# Mutations in a helical minibinder against a Nostocales response regulator

The target was a response regulator from Nostocales, possibly a single domain of the full protein.

Target sequence: MNSLEIFNGLRLLVVDDNVDSLELITAIFETLNTQVMTATLAHNVLTMITEFQPHVLISDISMPDEDGYSLIRKIRAHKDPQVQKIPAIALTGIAYQTSLTQAIDAGFTTYLTKPFDPDNLITVVANLAQNTICNQLTPAS

Starting binder sequence: SEEEEEERAIREERRRLYEVYERMVEQREREGIDDPEYNRKLREVVERIVELTRRVLEIRRRRAQ

A model of the two together, with the target as the first chain:
Amino acid sequence: MNSLEIFNGLRLLVVDDNVDSLELITAIFETLNTQVMTATLAHNVLTMITEFQPHVLISDISMPDEDGYSLIRKIRAHKDPQVQKIPAIALTGIAYQTSLTQAIDAGFTTYLTKPFDPDNLITVVANLAQNTICNQLTPAS
Amino acid sequence: SEEEEEERAIREERRRLYEVYERMVEQREREGIDDPEYNRKLREVVERIVELTRRVLEIRRRRAQ
């Protein structure tokens, strides 16, 4: 599977209270023809997941009202398997000490630190998306 | 190879722009900057980062025959 083709029509949900982070990530993935939806607050994310049906979630951990750990726990407790099993990347700032163990225990699939290498973020998203939508992106012939 | 050197140079320039971006975001938060021109300059930095990312991806596509 060509990893760059995976992005054409891919649906990405990005949750971060920092609008600049959302803008940067959106701009990066839109160059790949990825459909990006963003949220600055965690409380509507479950509704957005149900309606938008993202293939991959990227969520910051450090958010003022509800942190990313609380958000991902709600997602993993959801009754709908498509919501419950969405691959999720924790994206966290250098100022926070987050271990891979903490992110995995909360329910994230993996984590990356800020500042991130755009190539690394793109690669991680592609790998997770292949596990989620491979039947949808495999040629129908 | 020449393509590897080009990609490396582009990634290095993009890293520098990301550092500029981070500093501008941090300064805006620390100083409470609410200035449309500051925000426009920040978007210009983002646009350059995206352009360089596109160039890296194009180089990699050519090599992935």
């Amino acid at each position: 599977m060509n990893s760059l083709e995976i992005f054409n029509g891919l649906r990405l949900l990005v949750v971060d209270d920092n609008v600049d982070s959302l803008e940067l990530i959106t701009a990066i993935f839109e160059t790949l023809n990825t459909q990006v939806m963003t949220a600055t607050l965690a409380h509507n994310v479950l509704t957005m997941i149900t309606e938008f049906q993202p293939h991959v979630l990227i969520s910051d951990i450090s958010m003022p009202d509800e942190d990313g750990y609380s958000l991902i726990r709600k997602i993993r407790a959801h009754k709908d398997p498509q919501v419950q099993k969405i691959p999720a990347i924790a994206l966290t700032g250098i100022a926070y000490q987050t271990s891979l163990t903490q992110a995995i225990d909360a329910g994230f699939t993996t984590y990356l630190t800020k500042p991130f290498d755009p190539d690394n973020l793109i690669t991680v998203v592609a790998n997770l998306a292949q596990n989620t939508i491979c039947n949808q992106l495999t040629p129908a012939s | 190879s020449e393509e590897e050197e080009e990609e490396r140079a582009i990634r290095e320039e993009r890293r520098r722009l990301y550092e500029v971006y981070e500093r501008m975001v941090e300064q805006r938060e620390r100083e409470g900057i609410d200035d449309p021109e500051y925000n426009r300059k920040l978007r210009e930095v983002v646009e350059r980062i995206v352009e360089l990312t596109r160039r890296v991806l194009e180089i990699r596509r050519r090599r992935a025959q």

The site had a hydrophobic center, including target L24, A27, I28, L32 and P118, bordered by acidic D20, D117 and D119. The 65-residue binder lay across it with two helices. All structures and changes in binding described here were computed, not measured. Each candidate was made from, and compared with, the parent sequence, meaning the best design up to that point.

## The first helix and the center of the site

Candidate 1 carried Q27->I, replacing a first-helix glutamine that had no stable contact with the target. Predicted binding was unchanged, and the parent sequence was kept. The isoleucine was also out of reach, so its added hydrophobicity presumably had nothing to act on.

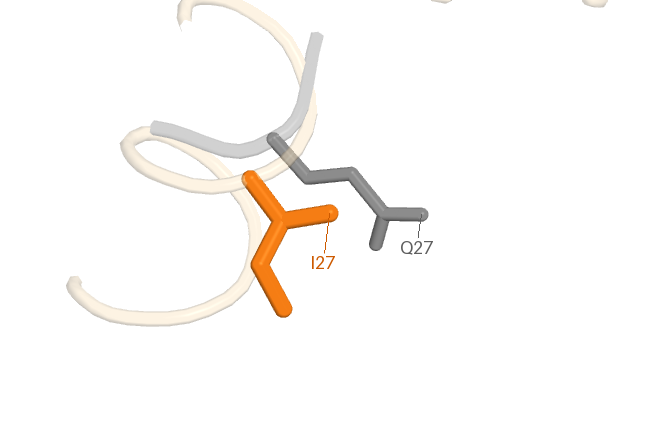
Q27->I, with the old side chain in gray and the new in orange; target residues, blue in the close-ups, are too distant to appear here. In every panel, a dashed line is a polar contact in that particular model; the text counts only contacts that most of the models share.

Candidate 2 introduced Y18->M in the first helix, where the tyrosine rested against target L24 and P115. Predicted affinity rose sharply, and this became the parent sequence. The methionine kept L24 and exchanged P115 for target F116 and P118. A flexible, nonpolar chain probably fitted this hydrophobic patch better than a rigid ring bearing a hydroxyl.

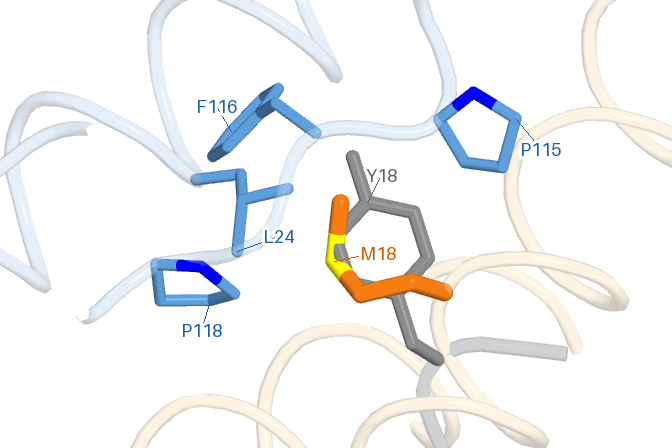
Y18->M with target L24, P115, F116 and P118.

In candidate 3, E22->R/R28->Q altered two charged residues of the first helix. Binder E22 lay against target K114 and P115, and binder R28 formed a salt bridge with target D20. Predicted binding was greatly reduced, and the pair was discarded. The new arginine retained only P115, while the glutamine merely grazed D20. Losing the salt bridge and putting a positive charge near K114 could each have contributed, but the two were not separated.

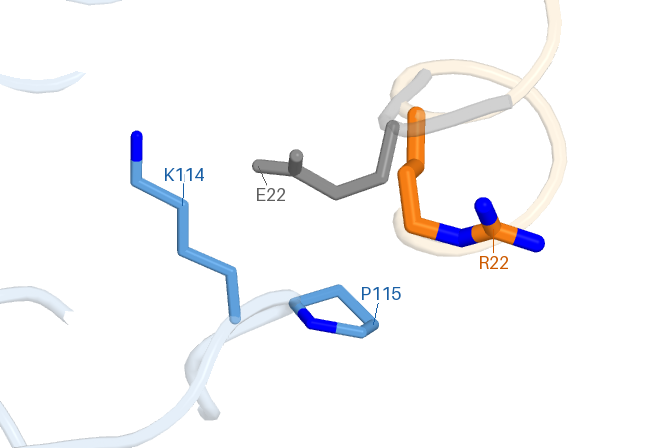
E22->R with target K114 and P115.

Candidate 4 combined Y21->R/V46->P, one mutation in each helix. The tyrosine hydrogen-bonded to the backbone of target D20 and S21 and covered D20 and L24; the valine also met L24. Predicted affinity fell steeply, so neither was retained. The arginine preserved the D20 and L24 contacts but lost the bond to S21, and the proline hardly reached L24. Proline lacks the amide hydrogen needed within a helix and may have distorted it, although loss of the aromatic ring could also have mattered.

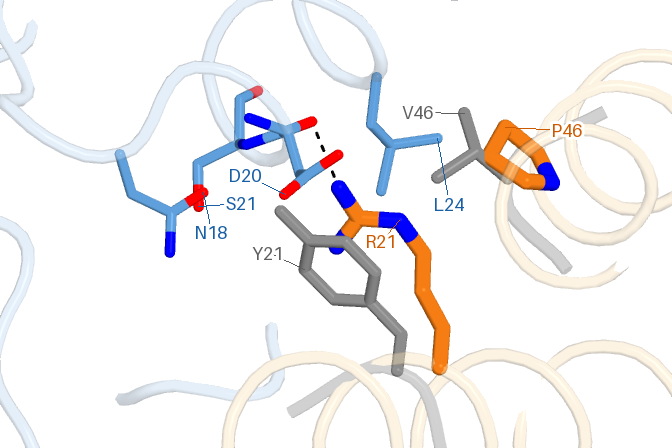
Y21->R/V46->P with target N18, D20, S21 and L24.

## The rim and the second helix

The mutations in candidate 5 were E19->W/V56->R. Binder E19, in the first helix, only brushed target P115, as V56, in the second, did target D119. Predicted binding was reduced, and the parent sequence stood. The tryptophan settled against target I94 and P115, and the arginine formed a salt bridge with D119. However, binder R60 lost its own bridge to D119, and binder R11 lost one to target D117. The new contacts may have displaced existing ones rather than adding to them.

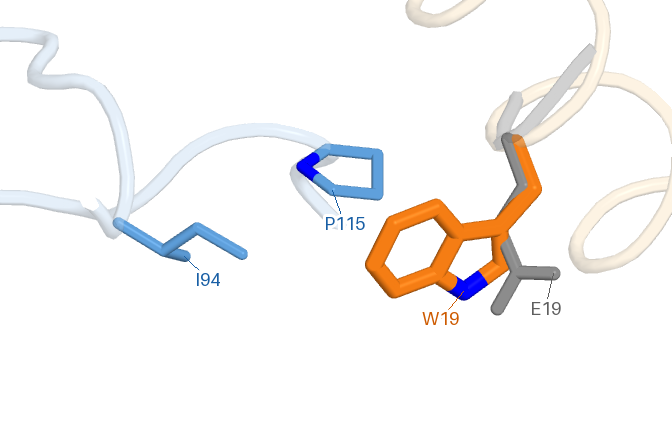
E19->W with target I94 and P115.

Candidate 6 lengthened a first-helix side chain with V20->L, at a position that made no lasting target contact. Predicted affinity stayed about level, and the mutation was not adopted. The leucine likewise stayed clear of the target, consistent with a position that contributed little to the interface.

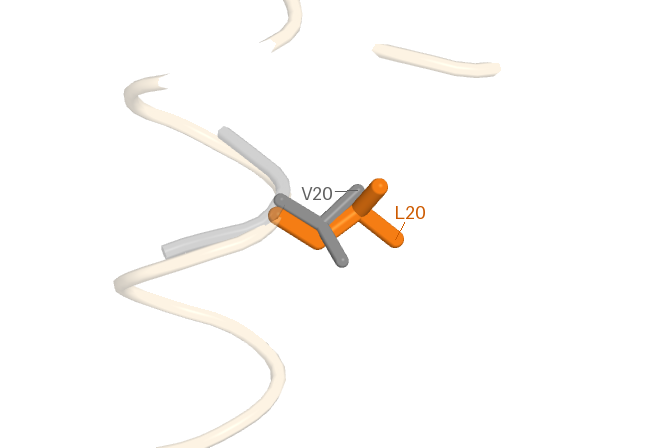
V20->L, with no target residue near enough to be drawn.

Candidate 7 placed L57->H in the second helix, where the leucine sat against target L32. A large fall in predicted affinity followed, and the leucine was kept. The histidine touched both target L4 and L32, so contact itself was not lacking. A flat, rigid ring probably fitted poorly among these aliphatic side chains, and burying its polar nitrogens may have added to the cost.

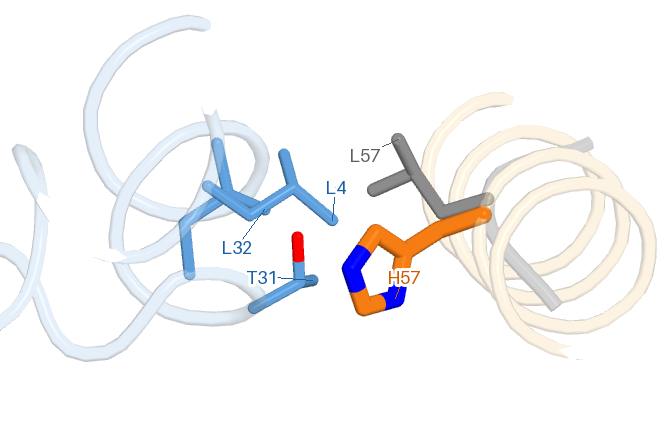
L57->H with target L4, T31 and L32.

Candidate 8 carried V46->I/V56->H, both in the second helix. Binder V46 leaned on target L24, and V56 lay at the limit of contact with target D119. Predicted binding was reduced, and the pair was set aside. The isoleucine kept L24 and the histidine hydrogen-bonded to D119, but binder R60 again lost its salt bridge there. Both larger polar residues at position 56 thus coincided with the same loss, suggesting competition for D119, though neither was tested alone.

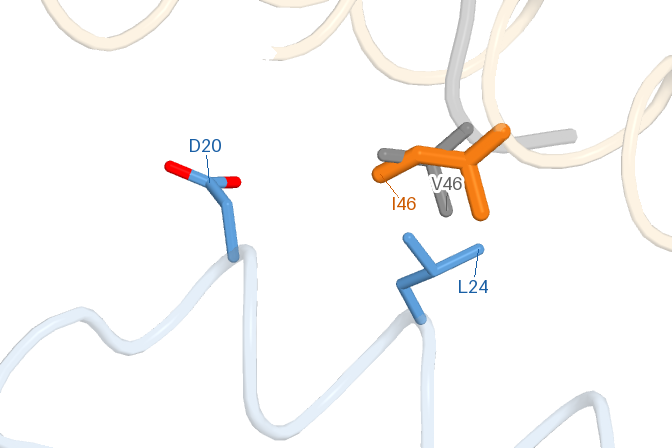
V46->I with target D20 and L24.

## The binder's C-terminal end and outer surface

In candidate 9, R61->E reversed a charge near the end of the second helix, where the arginine had no persistent target contact. Predicted binding was improved, and this candidate became the parent sequence. The glutamate only skimmed target L4, too little to explain the gain. Removing a long, positive side chain near the target's N-terminus may have mattered more than any new interaction.

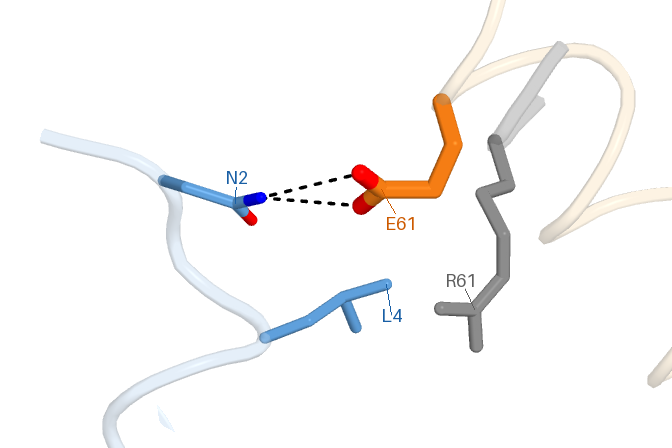
R61->E with target N2 and L4.

Candidate 10 made the same reversal in the first helix, R23->E, again replacing an arginine that lay off the interface. Predicted affinity held roughly steady, so the parent sequence remained. The glutamate found no target partner, and the result suggested that making the binder more negative was not in itself useful.

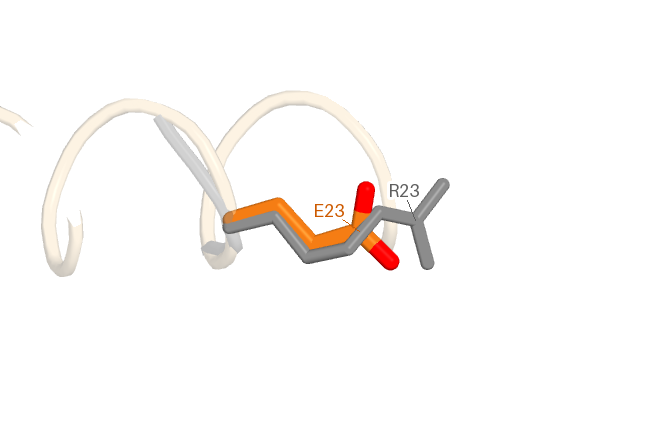
R23->E, with no target residue within drawing distance.

Candidate 11 carried R63->I, close to the binder's C-terminus, where the arginine did not engage the target. There was no appreciable change in predicted binding, and the mutation was dropped. The isoleucine made no contact either, so the position appeared to lie beyond the interface.

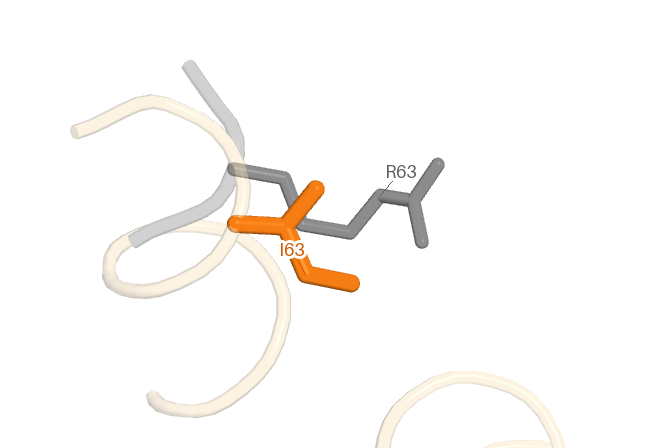
R63->I, with no target residue close enough to show.

Candidate 12 exchanged one positive residue for another with K41->R, at a second-helix position with no regular target contact. Predicted binding was essentially the same, and the lysine was kept. The arginine preserved the charge and also remained apart from the target.

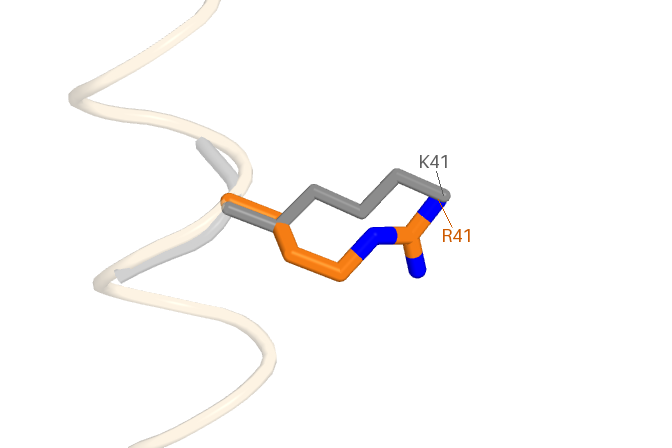
K41->R, with no target residue near enough to appear.

Candidate 13 introduced R60->K, where the second-helix arginine both lay against target D119 and formed a salt bridge with it. Predicted affinity neither rose nor fell appreciably, leaving the parent sequence in place. The lysine gave up the close packing but kept the bridge, suggesting that the charge mattered more than the group carrying it.

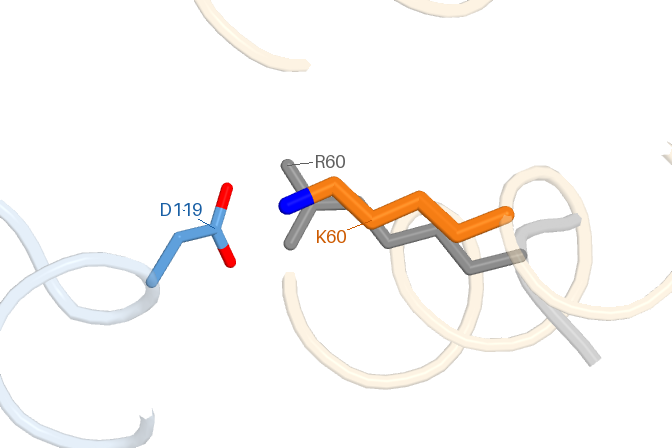
R60->K with target D119.

Candidate 14 carried L57->F; in the current parent sequence, this leucine rested on target L4. Predicted binding was strongly reduced, and the mutation was rejected. The phenylalanine reached target L4, L32 and I122, but binder V25 lost target D20, binder V50 lost target I28, and binder R11 lost its bridge to target D117. The ring may have pushed the binder out of its seat. Since polar and nonpolar rings both fared badly here, shape seemed a likelier cause than polarity alone.

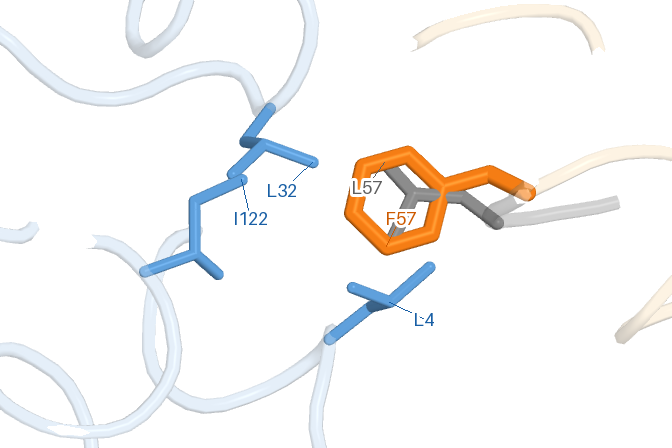
L57->F with target L4, L32 and I122.

## The flanking loops and the target's first helix

Candidate 15 paired E19->D/V46->I, at the binder glutamate that brushed target P115 and the valine that met target L24. Predicted binding was unchanged, and neither mutation was carried forward. The aspartate remained marginal, while the isoleucine added target E23 to its L24 contact. This apparent tolerance of isoleucine pointed to V56->H as the likelier cause of the decline in candidate 8.

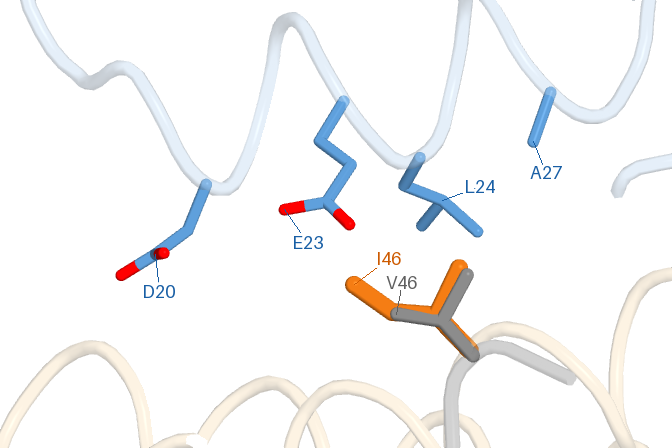
V46->I with target D20, E23, L24 and A27.

Candidate 16 combined E29->D/R60->K. Binder E29, in the first helix, hydrogen-bonded to target N18 while lying near the like charge of target D17, and R60 bridged to target D119. Predicted affinity fell, so the parent sequence was retained. The lysine kept its bridge, but the aspartate scarcely reached N18. Because R60->K alone had been neutral, the shorter side chain at position 29 and its lost hydrogen bond were probably responsible.

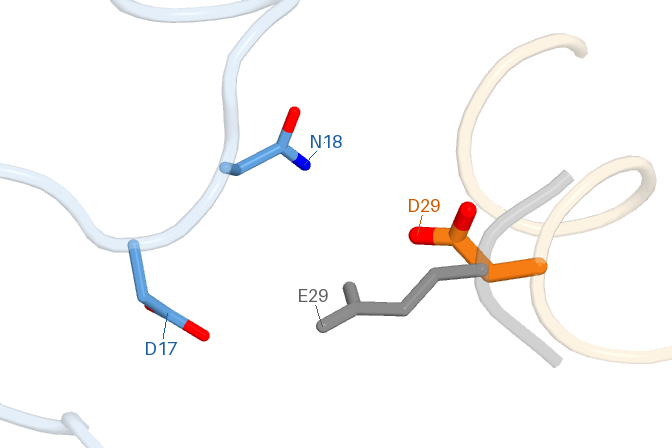
E29->D with target D17 and N18.

Candidate 17 carried E19->D alone, shortening the glutamate at the fringe of target P115. Predicted affinity was little affected, and the mutation was not kept. The aspartate made a similarly faint contact, in agreement with candidate 15.

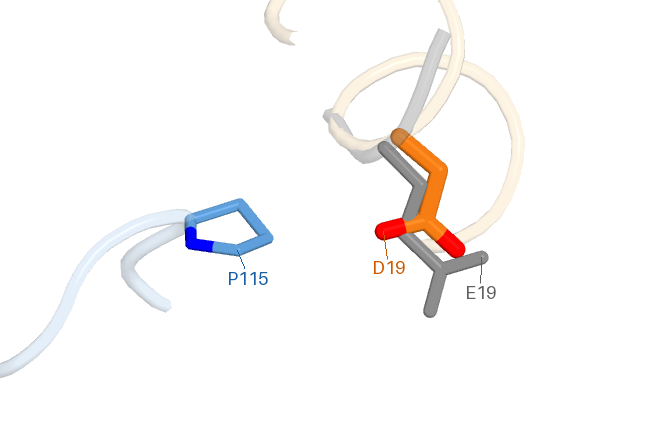
E19->D with target P115.

In candidate 18, E61->A trimmed the binder glutamate that skimmed target L4. Predicted binding remained comparable, and the glutamate stayed in the parent sequence. The alanine had no stable target contact, supporting the inference that candidate 9 had gained mainly by losing arginine.

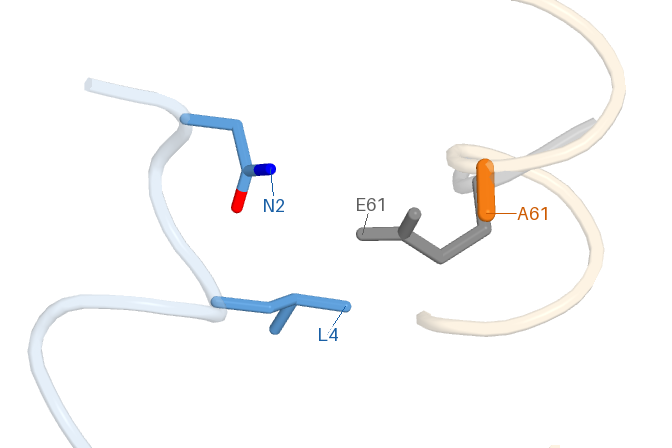
E61->A with target N2 and L4.

Candidate 19 introduced V50->A/R54->L on neighboring turns of the second helix. The valine lay against target A27 and I28, whereas the arginine no longer had a consistent target contact. Predicted affinity rose, and both mutations were adopted. The alanine kept A27 and I28, and the leucine lightly touched target T31 and L32. Binder R28, L57 and E61 gained packing against target D20, I122 and N2, respectively, although M18 lost target F116, E22 lost target K114, and R11 lost its bridge to target D117. A smaller residue beside a nonpolar one may have let the helix settle closer, but neither mutation could be credited separately.

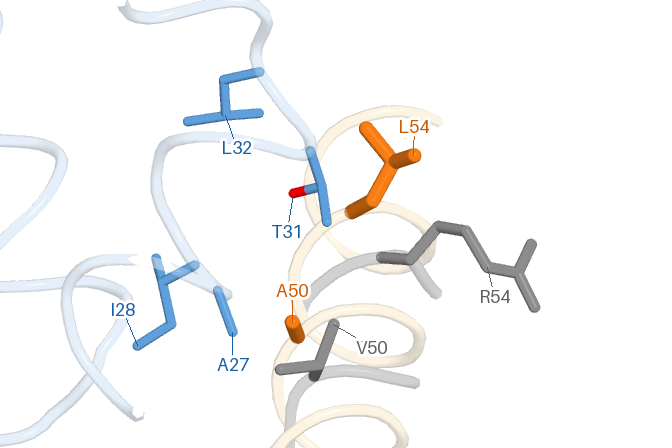
V50->A/R54->L with target A27, I28, T31 and L32.

## The interface as a whole

The best design was candidate 19, which differed from the start by Y18->M/V50->A/R54->L/R61->E. Its predicted binding was greatly improved over the start, and its interface was modelled with confidence.

Final binder sequence: SEEEEEERAIREERRRLMEVYERMVEQREREGIDDPEYNRKLREVVERIAELTLRVLEIRERRAQ

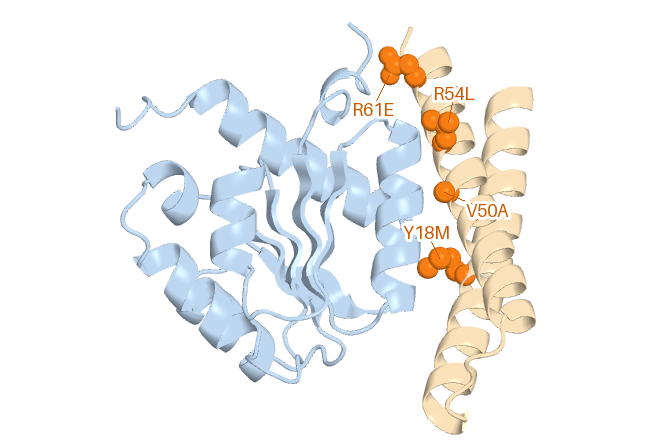
The final complex, with the target in pale blue, the binder in pale orange and the side chains that differ from the start as orange spheres.

The predictions favored nonpolar side chains of modest size over the hydrophobic center: methionine at binder position 18 against target L24 and P118, valine or isoleucine at 46 against L24, and leucine at 57 against target L4, L32 and I122. Alanine at binder 50, over target A27 and I28, was favored together with leucine at 54.

Around this center, the preferred models kept binder R14 paired with target D117 and D119, binder R28 with target D20, and arginine or lysine at binder 60 with D119. They also retained binder Y21 against the backbone of target D20 and S21, and a glutamate at binder 29 long enough to reach target N18. At binder 61, glutamate hydrogen-bonded to target S3 in the final model, although alanine had served about as well earlier.

The predictions disfavored rings at binder 57, the original tyrosine at 18 and the original arginine at 61. Paired mutations also fared worse when they crowded target D119 from position 56, removed the R28 salt bridge, or replaced Y21 while putting proline in the second helix. Mutations at binder 20, 23, 27, 41 and 63, away from the target, made little predicted difference, and extra contacts offered no predicted benefit when they unsettled the established salt bridges.